Scientist: The target is a MerR-like DNA-binding protein from Chitinophagaceae, possibly just one domain of it, with this sequence: MPAELITVSEYCIHYHTDRAFIDALEQNGLITLTLVEEERFIPYDQLEELEWYSRLHRDLELNLEGIDVVRNLLQKIKSMQDHIRELEARLTQLRY

Scientist: The binder is a 76-residue miniprotein, and its starting sequence is: MSEFDFDPDDEADKAEFALAVVHYVPGPDALTAAEKEAIRRDGPELLFDEKTDRFLQTPQGRRLFNELVRRYRAAL

The predicted pose of the binder on its target:
Amino acid sequence: MPAELITVSEYCIHYHTDRAFIDALEQNGLITLTLVEEERFIPYDQLEELEWYSRLHRDLELNLEGIDVVRNLLQKIKSMQDHIRELEARLTQLRY
Amino acid sequence: MSEFDFDPDDEADKAEFALAVVHYVPGPDALTAAEKEAIRRDGPELLFDEKTDRFLQTPQGRRLFNELVRRYRAAL
Repeated sequence: MPAELITVSEYCIHYHTDRAFIDALEQNGLITLTLVEEERFIPYDQLEELEWYSRLHRDLELNLEGIDVVRNLLQKIKSMQDHIRELEARLTQLRY
Repeated sequence: MSEFDFDPDDEADKAEFALAVVHYVPGPDALTAAEKEAIRRDGPELLFDEKTDRFLQTPQGRRLFNELVRRYRAAL
């Protein structure tokens, strides 16, 4: 389990990312860091999400309000997708 | 590639924006044709809350809206 984490410091050095950006994301609830022995870590399952936050910020010059808007929209789309697929599965069951 | 002037108050443009966001960002499972149609039909009402609509009317929100829809249509 510890091998599935990266420290914030290691992430910033390796991916050339400003620590202040990571801190701002956490403060605004866009990522959740794991505390282990008083060190903050980024769980590996959040790295893909962090990568596209960084892309939005650098590529489109989007502020944290805008990144949050995109995140919330994607969450709603995922919920809609899950609901559609649940209904489709129930209809398939009725036909068998 | 020409720049398009898309309107965050237009329901068809809002649906295209939602599709463009999914296309731009890895994460959700790929959308089926039925799922895309549901977004076109119901997405403007179901996906856009007051906070989102307000942001999309700001200068940054308008730039985001038009840029992502433009990229999406160019990729089709």

Scientist: How does that starting design sit on the target?

Colleague: A word on the evidence first: the structures are modelled, and every effect on binding is a structure prediction model's judgment of the interface, not a measurement. In the starting model, binder helix 1 lays Phe17, Val21, Val22 and Val25 against target Trp52, Leu73, Leu74 and Ile77. Tyr24, on the same helix, packs on target Arg55, Leu56 and Leu60 and hydrogen-bonds to Asp59. Helix 2 brings Glu35, Ile39 and Leu47 to the target's helical stretch from Leu73 to Ile84. Helix 3 sets Phe55 on Glu65, Gly66 and Val69, and helix 4 places Gln60, Leu64 and Leu68 by the Leu60 to Asn63 segment. Around these, charges pair up: binder Asp49 with Lys76, Lys51 with Asp68, Arg71 with Asp59.

Scientist: The first trial combines L47P, on helix 2 among target Leu73, Lys76 and Ile77, with L68R, on helix 4 against target Leu60. Is binding to the target preserved in this variant?

Colleague: No, it's predicted to be greatly reduced, so the starting design stays the best design so far. The model finds no pose it trusts, so there are no new contacts to read. Proline tends to disrupt helices, which may be part of the problem, but the two mutations can't be separated.

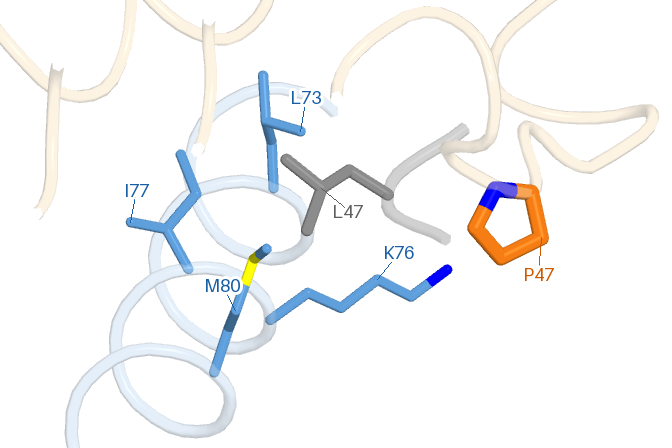
Close-up of L47P laid onto the earlier design's pose, old side chain gray, new one orange, with target Leu73, Lys76, Ile77 and Met80 in blue. Throughout, dashed lines are the polar contacts of just the one model drawn; the discussion ignores those that don't recur across predictions.

Scientist: Next come V21K, on helix 1 where valine meets target Leu73 and Leu74, and L64F, on helix 4 where leucine meets target Leu62. Does the pair leave binding intact?

Colleague: No, the prediction is that it badly impairs binding, and the starting design is kept. Again no reliable pose emerges. Lysine would bring a positive charge to two leucines, a plausible cause, but this trial alone can't say what L64F contributes.

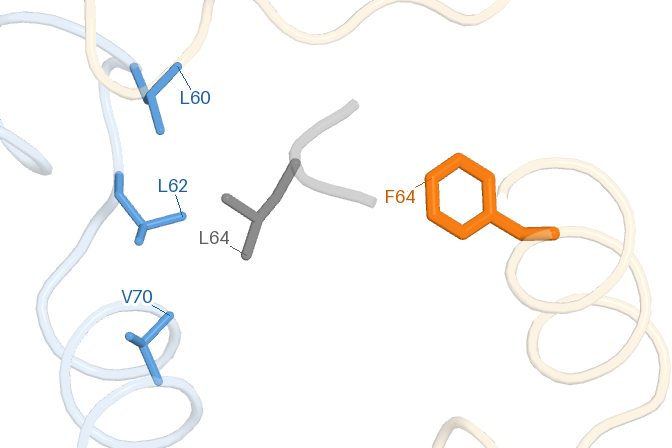
Close-up of L64F laid onto the earlier design's pose, with target Leu60, Leu62 and Val70.

Scientist: The next trial has L64F again, now with A34R, on helix 2 near target Glu88. Could these two mutations give the binder a tighter hold on the target?

Colleague: Yes, a tighter hold is predicted, and this variant becomes the best design so far. Phe64 reaches target Leu56, Leu60 and Val70 as well as Leu62, while Leu68 gives up its contact with Leu60. Ala34 made little contact; Arg34 packs on Glu88 and forms a salt bridge with it. A larger hydrophobic side chain and a new charge pair both look helpful, though the trial doesn't divide the credit.

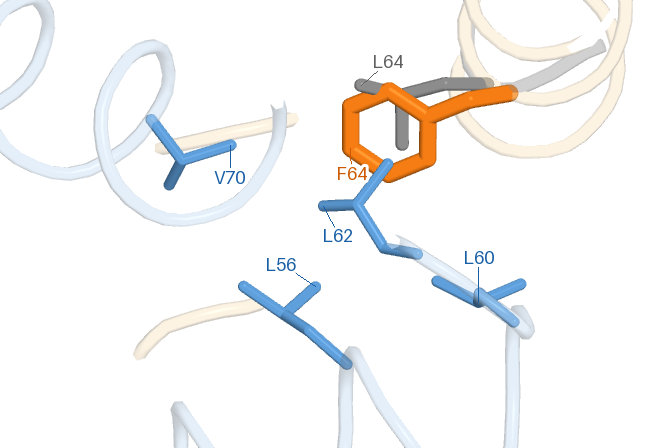
Close-up of L64F with target Leu56, Leu60, Leu62 and Val70.

Scientist: On that new background, D42Y changes a helix 2 residue with no steady target contact, and F64Y adds a hydroxyl to the new phenylalanine. Is binding lost with this pair?

Colleague: Yes, binding is predicted to decline sharply, so the Arg34 and Phe64 design stands. Residue 42 still touches nothing steadily. Tyr64 keeps only Leu62, losing Leu56, Leu60 and Val70, and the neighboring Tyr24 also comes away from Leu56 and Leu60. Val25 gains Leu56, which evidently doesn't compensate. The added polar group may suit this greasy patch poorly.

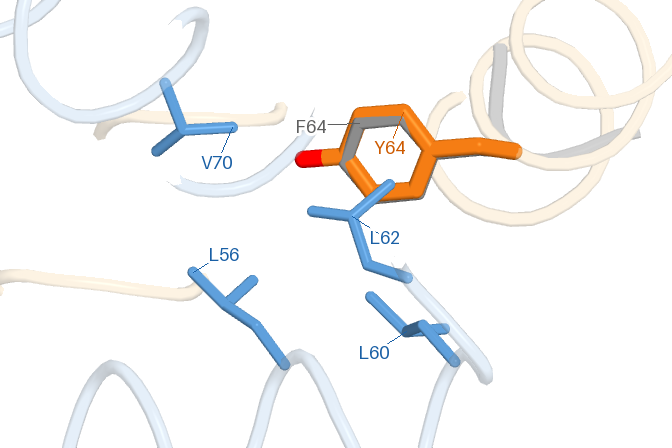
Close-up of F64Y with target Leu56, Leu60, Leu62 and Val70.

Scientist: Now D49E, in the loop where aspartate pairs with target Lys76, together with F64L, which restores the original leucine. If you have time, could you check for me whether this gives the target a stronger partner than the best design so far?

Colleague: No, a much weaker one is predicted, and the best design so far is unchanged. The pose can't be trusted, so the fate of the Lys76 salt bridge is unknown. Glutamate keeps the negative charge but is longer. The contacts don't explain so large a drop, nor which mutation causes it.

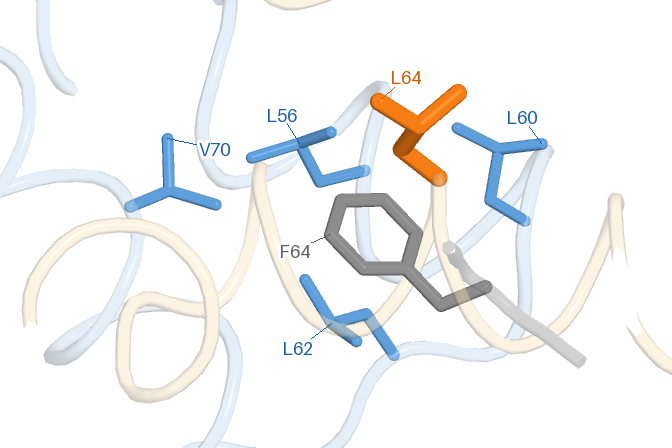
Close-up of F64L laid onto the earlier design's pose, with target Leu56, Leu60, Leu62 and Val70.

Scientist: E35K changes the helix 2 glutamate that hydrogen-bonds to target Gln81 and pairs with Arg85. F55E changes the helix 3 phenylalanine that rests on Leu62, Glu65, Gly66 and Val69. Is binding to the target preserved with both?

Colleague: No, it's predicted to be far lower, and neither mutation is carried forward. No dependable pose is left. Both swaps put like charges near each other, lysine by target Arg85 and glutamate by target Glu65, which probably hurts.

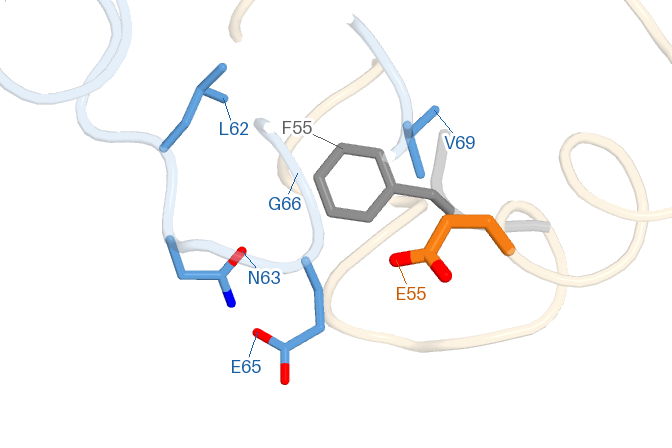
Close-up of F55E with target Leu62, Asn63, Glu65, Gly66 and Val69.

Scientist: The same phenylalanine becomes isoleucine in F55I, alongside V22D on helix 1, where valine packs on target Ile77. Does this leave binding intact?

Colleague: No, it's predicted to impair binding severely, so the best design so far remains. The model again offers no trustworthy pose. Asp22 would set a negative charge against hydrophobic Ile77, a likely cost. Whether isoleucine alone could stand in for Phe55 stays open.

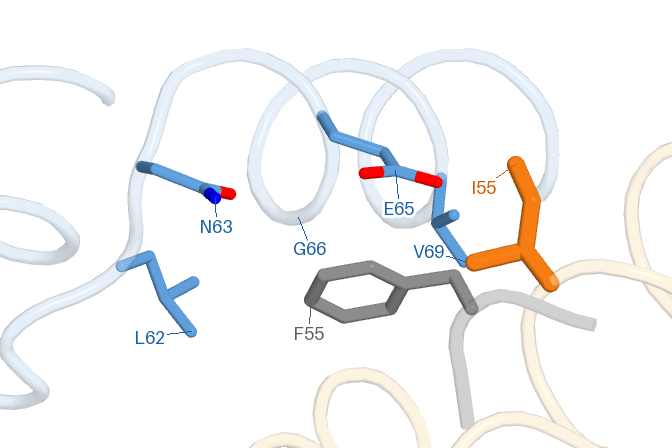
Close-up of F55I with target Leu62, Asn63, Glu65, Gly66 and Val69.

Scientist: T52K alters a helix 3 threonine that packs on target Val69, and F64Y returns beside it. Could they give the binder a tighter hold on the target?

Colleague: No, a far looser hold is predicted, and the earlier design is kept. Lys52 does gain contacts, packing on Val69, Asn72 and Leu73 and hydrogen-bonding to Asn72, but it also brings its positive charge close to Lys76. Tyr64 once more keeps only Leu62. Elsewhere, Phe48 gains Leu73, Phe55 loses Leu62, and Tyr24 loses its backbone hydrogen bond to Arg55. New contacts don't guarantee a better prediction.

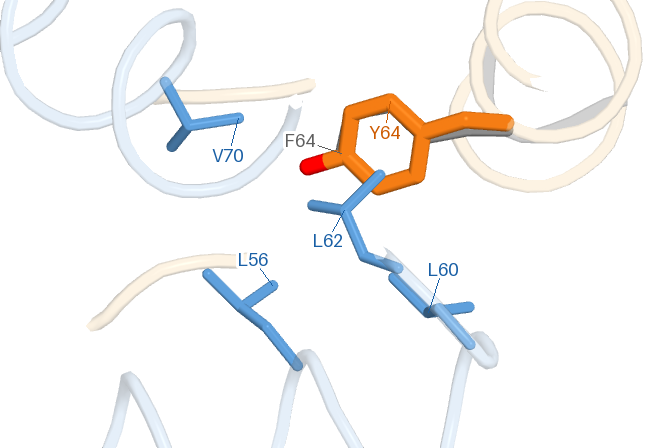
Close-up of F64Y with target Leu56, Leu60, Leu62 and Val70.

Scientist: Y24E replaces the helix 1 tyrosine that packs on target Leu56 and Leu60, and D29N removes the loop aspartate's charge next to target Arg85. Is binding lost with these?

Colleague: No, it's predicted to be about preserved, but with no gain the best design so far stays. Glu24 gives up both leucines and forms a salt bridge with Arg55, keeping the backbone hydrogen bond there. Asn29 trades its salt bridge with Arg85 for packing on it, plus a backbone hydrogen bond to Gln81. Arg34 stops packing on Glu88. The opposite charges of Glu24 and Arg55 may offset the lost packing.

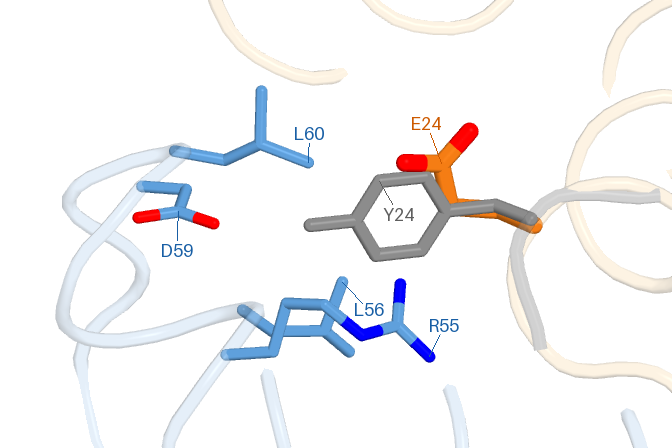
Close-up of Y24E with target Arg55, Leu56, Asp59 and Leu60.

Scientist: P26H sits at the end of helix 1, where proline makes only slight contact with target Glu48 and Arg55. L47M swaps the helix 2 leucine on Leu73, Lys76 and Ile77. If you have time, could you check for me whether the pair gives the target a stronger partner than the best design so far?

Colleague: Yes, a stronger partner is predicted, so both mutations are carried forward and this is the new best design so far. Met47 leaves Leu73 but picks up Met80 while holding Lys76 and Ile77, and Ile39 now reaches Ile77 too. His26 still makes only slight contact, with Glu48 and Leu74. Nearby, Tyr24's side chain hydrogen-bonds to the backbone of Arg55, and Val25 adds a backbone hydrogen bond to Arg55. Methionine's long, flexible side chain may suit its spot, but the gain belongs to the pair.

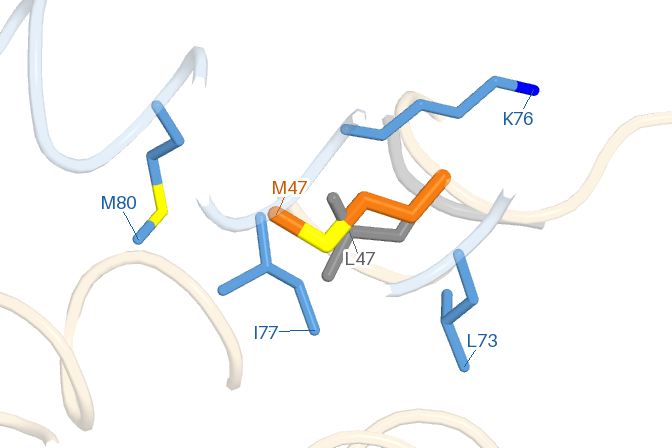
Close-up of L47M with target Leu73, Lys76, Ile77 and Met80.

Scientist: F48Y changes the loop phenylalanine on target Leu73, and Q60T shortens the helix 4 glutamine that hydrogen-bonds to target Asn63. Is binding to the target preserved here?

Colleague: Yes, essentially preserved by the prediction, though not improved, so neither mutation is kept. Tyr48 loses steady contact, and Thr60 only grazes Leu62 and Asn63, without the hydrogen bonds. Glu67 gains packing on Leu60. The lost contacts seem to count for little, or something offsets them; the model doesn't show which.

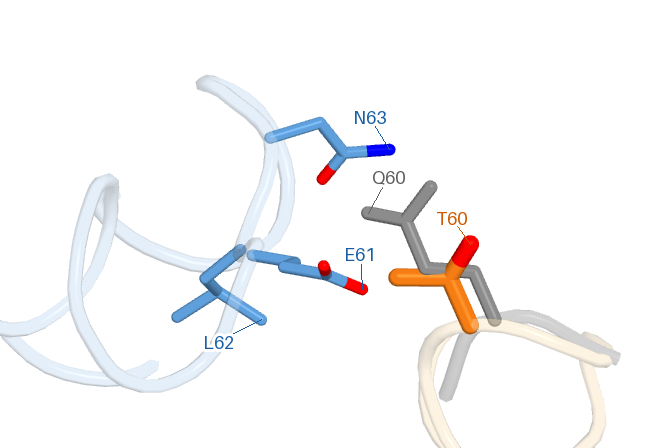
Close-up of Q60T with target Glu61, Leu62 and Asn63.

Scientist: E35W and F55K revisit two earlier positions, the glutamate by target Met80 and Gln81 and the phenylalanine by Leu62, Glu65, Gly66 and Val69. Does this combination leave binding intact?

Colleague: No, it's predicted to impair binding heavily, and the His26 and Met47 design holds its place. Trp35 packs on Ile77 and Gln81 but loses the hydrogen bond to Gln81. Lys55 gains a salt bridge with Asp68 yet keeps only Val69 of its former packing. Tyr24, Ala30 and Leu31 each lose a contact as well, while Leu46 and Asp49 each gain one. The salt bridge apparently can't replace the aromatic packing.

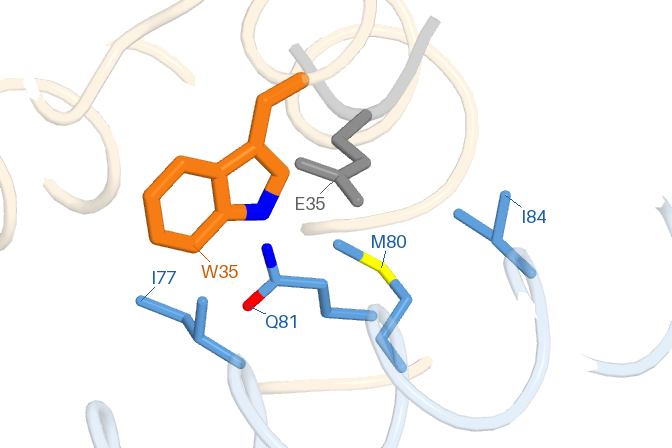
Close-up of E35W with target Ile77, Met80, Gln81 and Ile84.

Scientist: F64Y appears once more, this time with R71E, which reverses the charge of the helix 4 arginine paired with target Asp59. Could that give the binder a tighter hold on the target?

Colleague: No, a looser hold is predicted, so the best design so far stays. Glu71 loses the salt bridge, as expected when a negative charge faces Asp59, and hardly touches Leu60. Tyr64 falls back to Leu62 alone. Tyr24 also loses its side-chain hydrogen bonds to Arg55 and Asp59, and Ile39 loses Ile77.

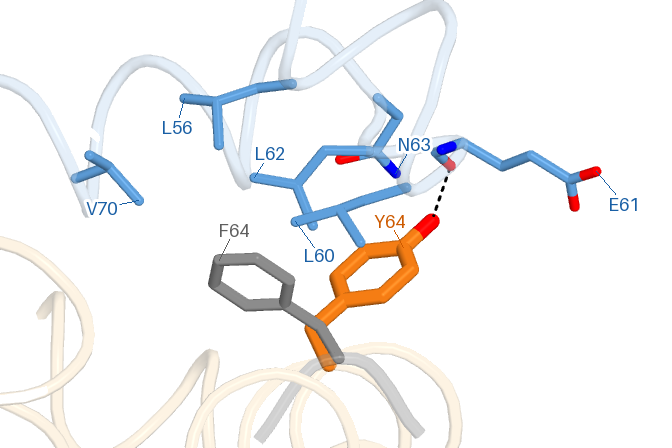
Close-up of F64Y with target Leu56, Leu60, Glu61, Leu62, Asn63 and Val70.

Scientist: Y24W puts a larger aromatic on helix 1 near target Arg55, Leu56, Asp59 and Leu60, and F64L goes back to leucine on helix 4. Is binding lost with this variant?

Colleague: Yes, binding is predicted to decline plainly, and the design is not adopted. Trp24 keeps its packing and the backbone hydrogen bond, but not the tyrosine side chain's hydrogen bonds to Arg55 and Asp59. Leu64 holds only Leu62, although Leu68 regains Leu60 and Gln60 gains Leu62. Arg71 loses Asp59, and Ile39 loses Ile77. The missing hydroxyl is one likely reason.

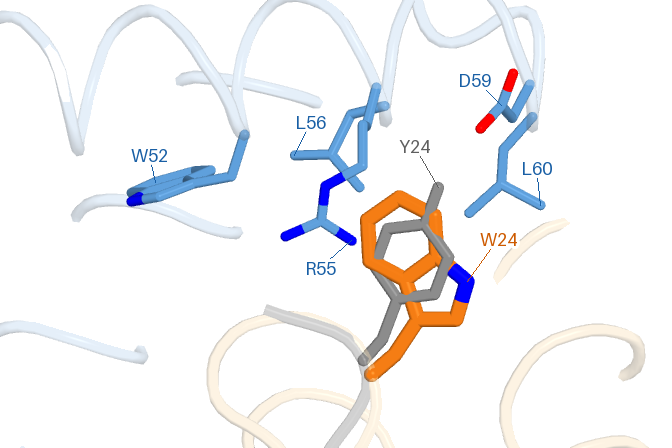
Close-up of Y24W with target Trp52, Arg55, Leu56, Asp59 and Leu60.

Scientist: Y24F keeps the ring but drops the hydroxyl, and V21N puts a polar side chain on helix 1 where valine meets Leu73 and Leu74. If you have time, could you check for me whether this is a stronger partner for the target than the best design so far?

Colleague: No, a weaker one is predicted, so Val21 and Tyr24 remain. Phe24 shifts its packing to Trp52, keeping only the backbone hydrogen bond to Arg55. Asn21 leaves both leucines, hydrogen-bonding to Trp52 and packing on Val70. Val25 and His26 gain contacts around Glu48, but Val25's backbone hydrogen bond and Arg71's salt bridge disappear. Phenylalanine can't make tyrosine's side-chain hydrogen bonds, which probably matters, though Asn21 may share the blame.

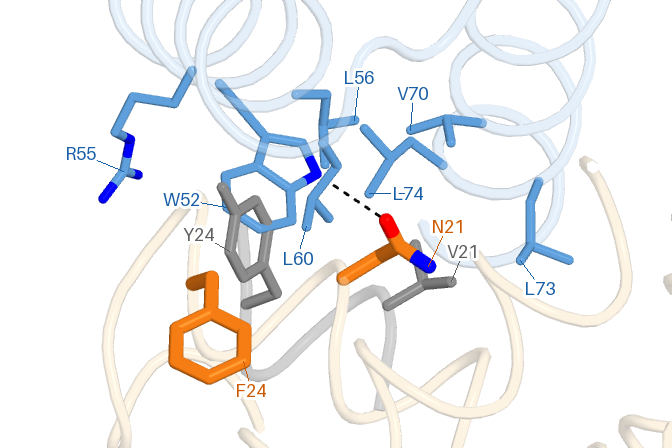
Close-up of Y24F and V21N with target Trp52, Arg55, Leu56, Leu60, Val70, Leu73 and Leu74.

Scientist: T52V makes the helix 3 threonine on target Val69 fully hydrophobic, and F64L is tried beside it. Is binding to the target preserved in this variant?

Colleague: Yes, essentially preserved in the prediction, but not bettered, so Thr52 and Phe64 stay. Val52 still packs on Val69. Leu64 shrinks back to Leu62, while Leu68 recovers Leu60, which may soften the loss. Leu31 and Ile39 each drop a contact. So phenylalanine at 64 isn't indispensable in every combination.

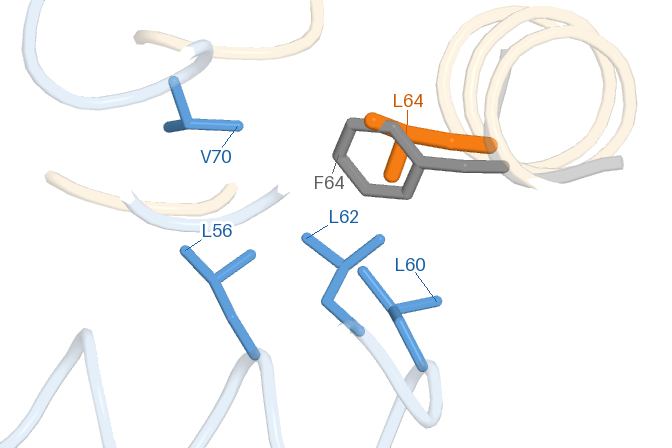
Close-up of F64L with target Leu56, Leu60, Leu62 and Val70.

Scientist: Y24D places a short acidic side chain near target Arg55, and K51Y removes the helix 3 lysine paired with target Asp68. Does this leave binding intact?

Colleague: No, it's predicted to impair binding severely, and the best design so far is retained. Asp24 forms a salt bridge with Arg55 but loses the packing on Leu56 and Leu60. Tyr51 finds no steady contact, so the Asp68 salt bridge is gone. Val25, Leu31 and Ile39 lose contacts too. One charge pair gained probably doesn't cover the packing and the other charge pair lost.

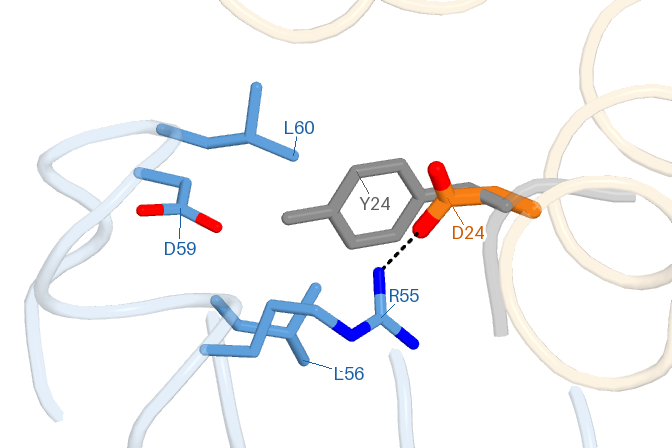
Close-up of Y24D with target Arg55, Leu56, Asp59 and Leu60.

Scientist: F17W enlarges the helix 1 phenylalanine on target Leu73, and Y24W is paired with it. Could these give the binder a tighter hold on the target?

Colleague: No, a looser hold is predicted, and neither is kept. Trp17 still packs on Leu73, and Ala18 joins it there. Trp24 packs on Leu56, Asp59 and Leu60 but again lacks tyrosine's side-chain hydrogen bonds, and Arg71 loses its salt bridge with Asp59. The lost polar contacts are the likelier cause, though F17W isn't tested alone.

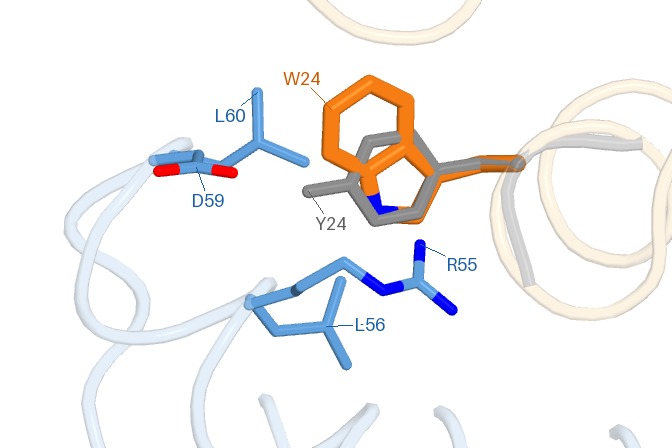
Close-up of Y24W with target Arg55, Leu56, Asp59 and Leu60.

Scientist: So which design is the overall best, and what does it carry?

Colleague: It's the variant with P26H, A34R, L47M and L64F, predicted to be far better than the start, with a confidently modelled interface: MSEFDFDPDDEADKAEFALAVVHYVHGPDALTAREKEAIRRDGPELMFDEKTDRFLQTPQGRRFFNELVRRYRAAL

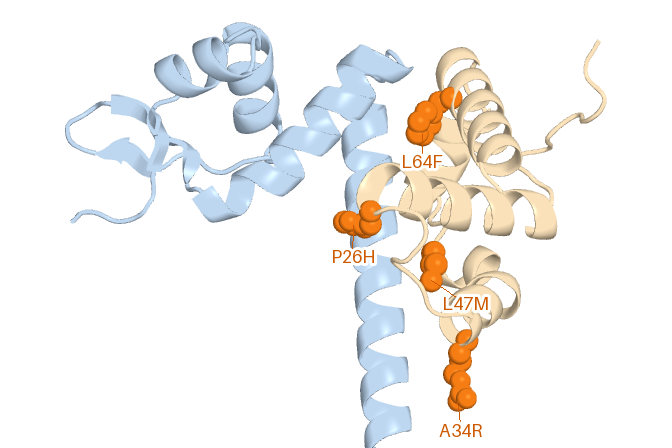
The whole final complex, target pale blue and binder pale orange, with the side chains that differ from the start as orange spheres.

Scientist: What does this target want from a binder, then?

Colleague: The predictions favor a hydrophobic core with charges matched around it. On helix 1, keep Val21 and Val22 against Leu73, Leu74 and Ile77; every polar or charged replacement there comes in a losing pair. At 24, tyrosine looks best, combining packing with side-chain hydrogen bonds to Arg55 and Asp59. Tryptophan, phenylalanine and aspartate all sit in weaker variants, though glutamate roughly holds level in an earlier background.

On helix 2, methionine at 47 and arginine at 34, facing Glu88, both belong to improved designs, and Glu35 is worth keeping by Gln81. On helix 3, Phe55 appears important: glutamate, isoleucine and lysine all accompany large losses, always with a second mutation. At 64, phenylalanine spans Leu56, Leu60, Leu62 and Val70. Tyrosine there always loses ground, while leucine ranges from level to much worse depending on its partner.

Around the rim, favor Asp49 toward Lys76, Lys51 toward Asp68 and Arg71 toward Asp59. Avoid charges against the leucines, like charges face to face, and proline within helix 2. Since the mutations come in pairs, most of these lessons are probable rather than proven, and whether any of these designs really binds is unknown.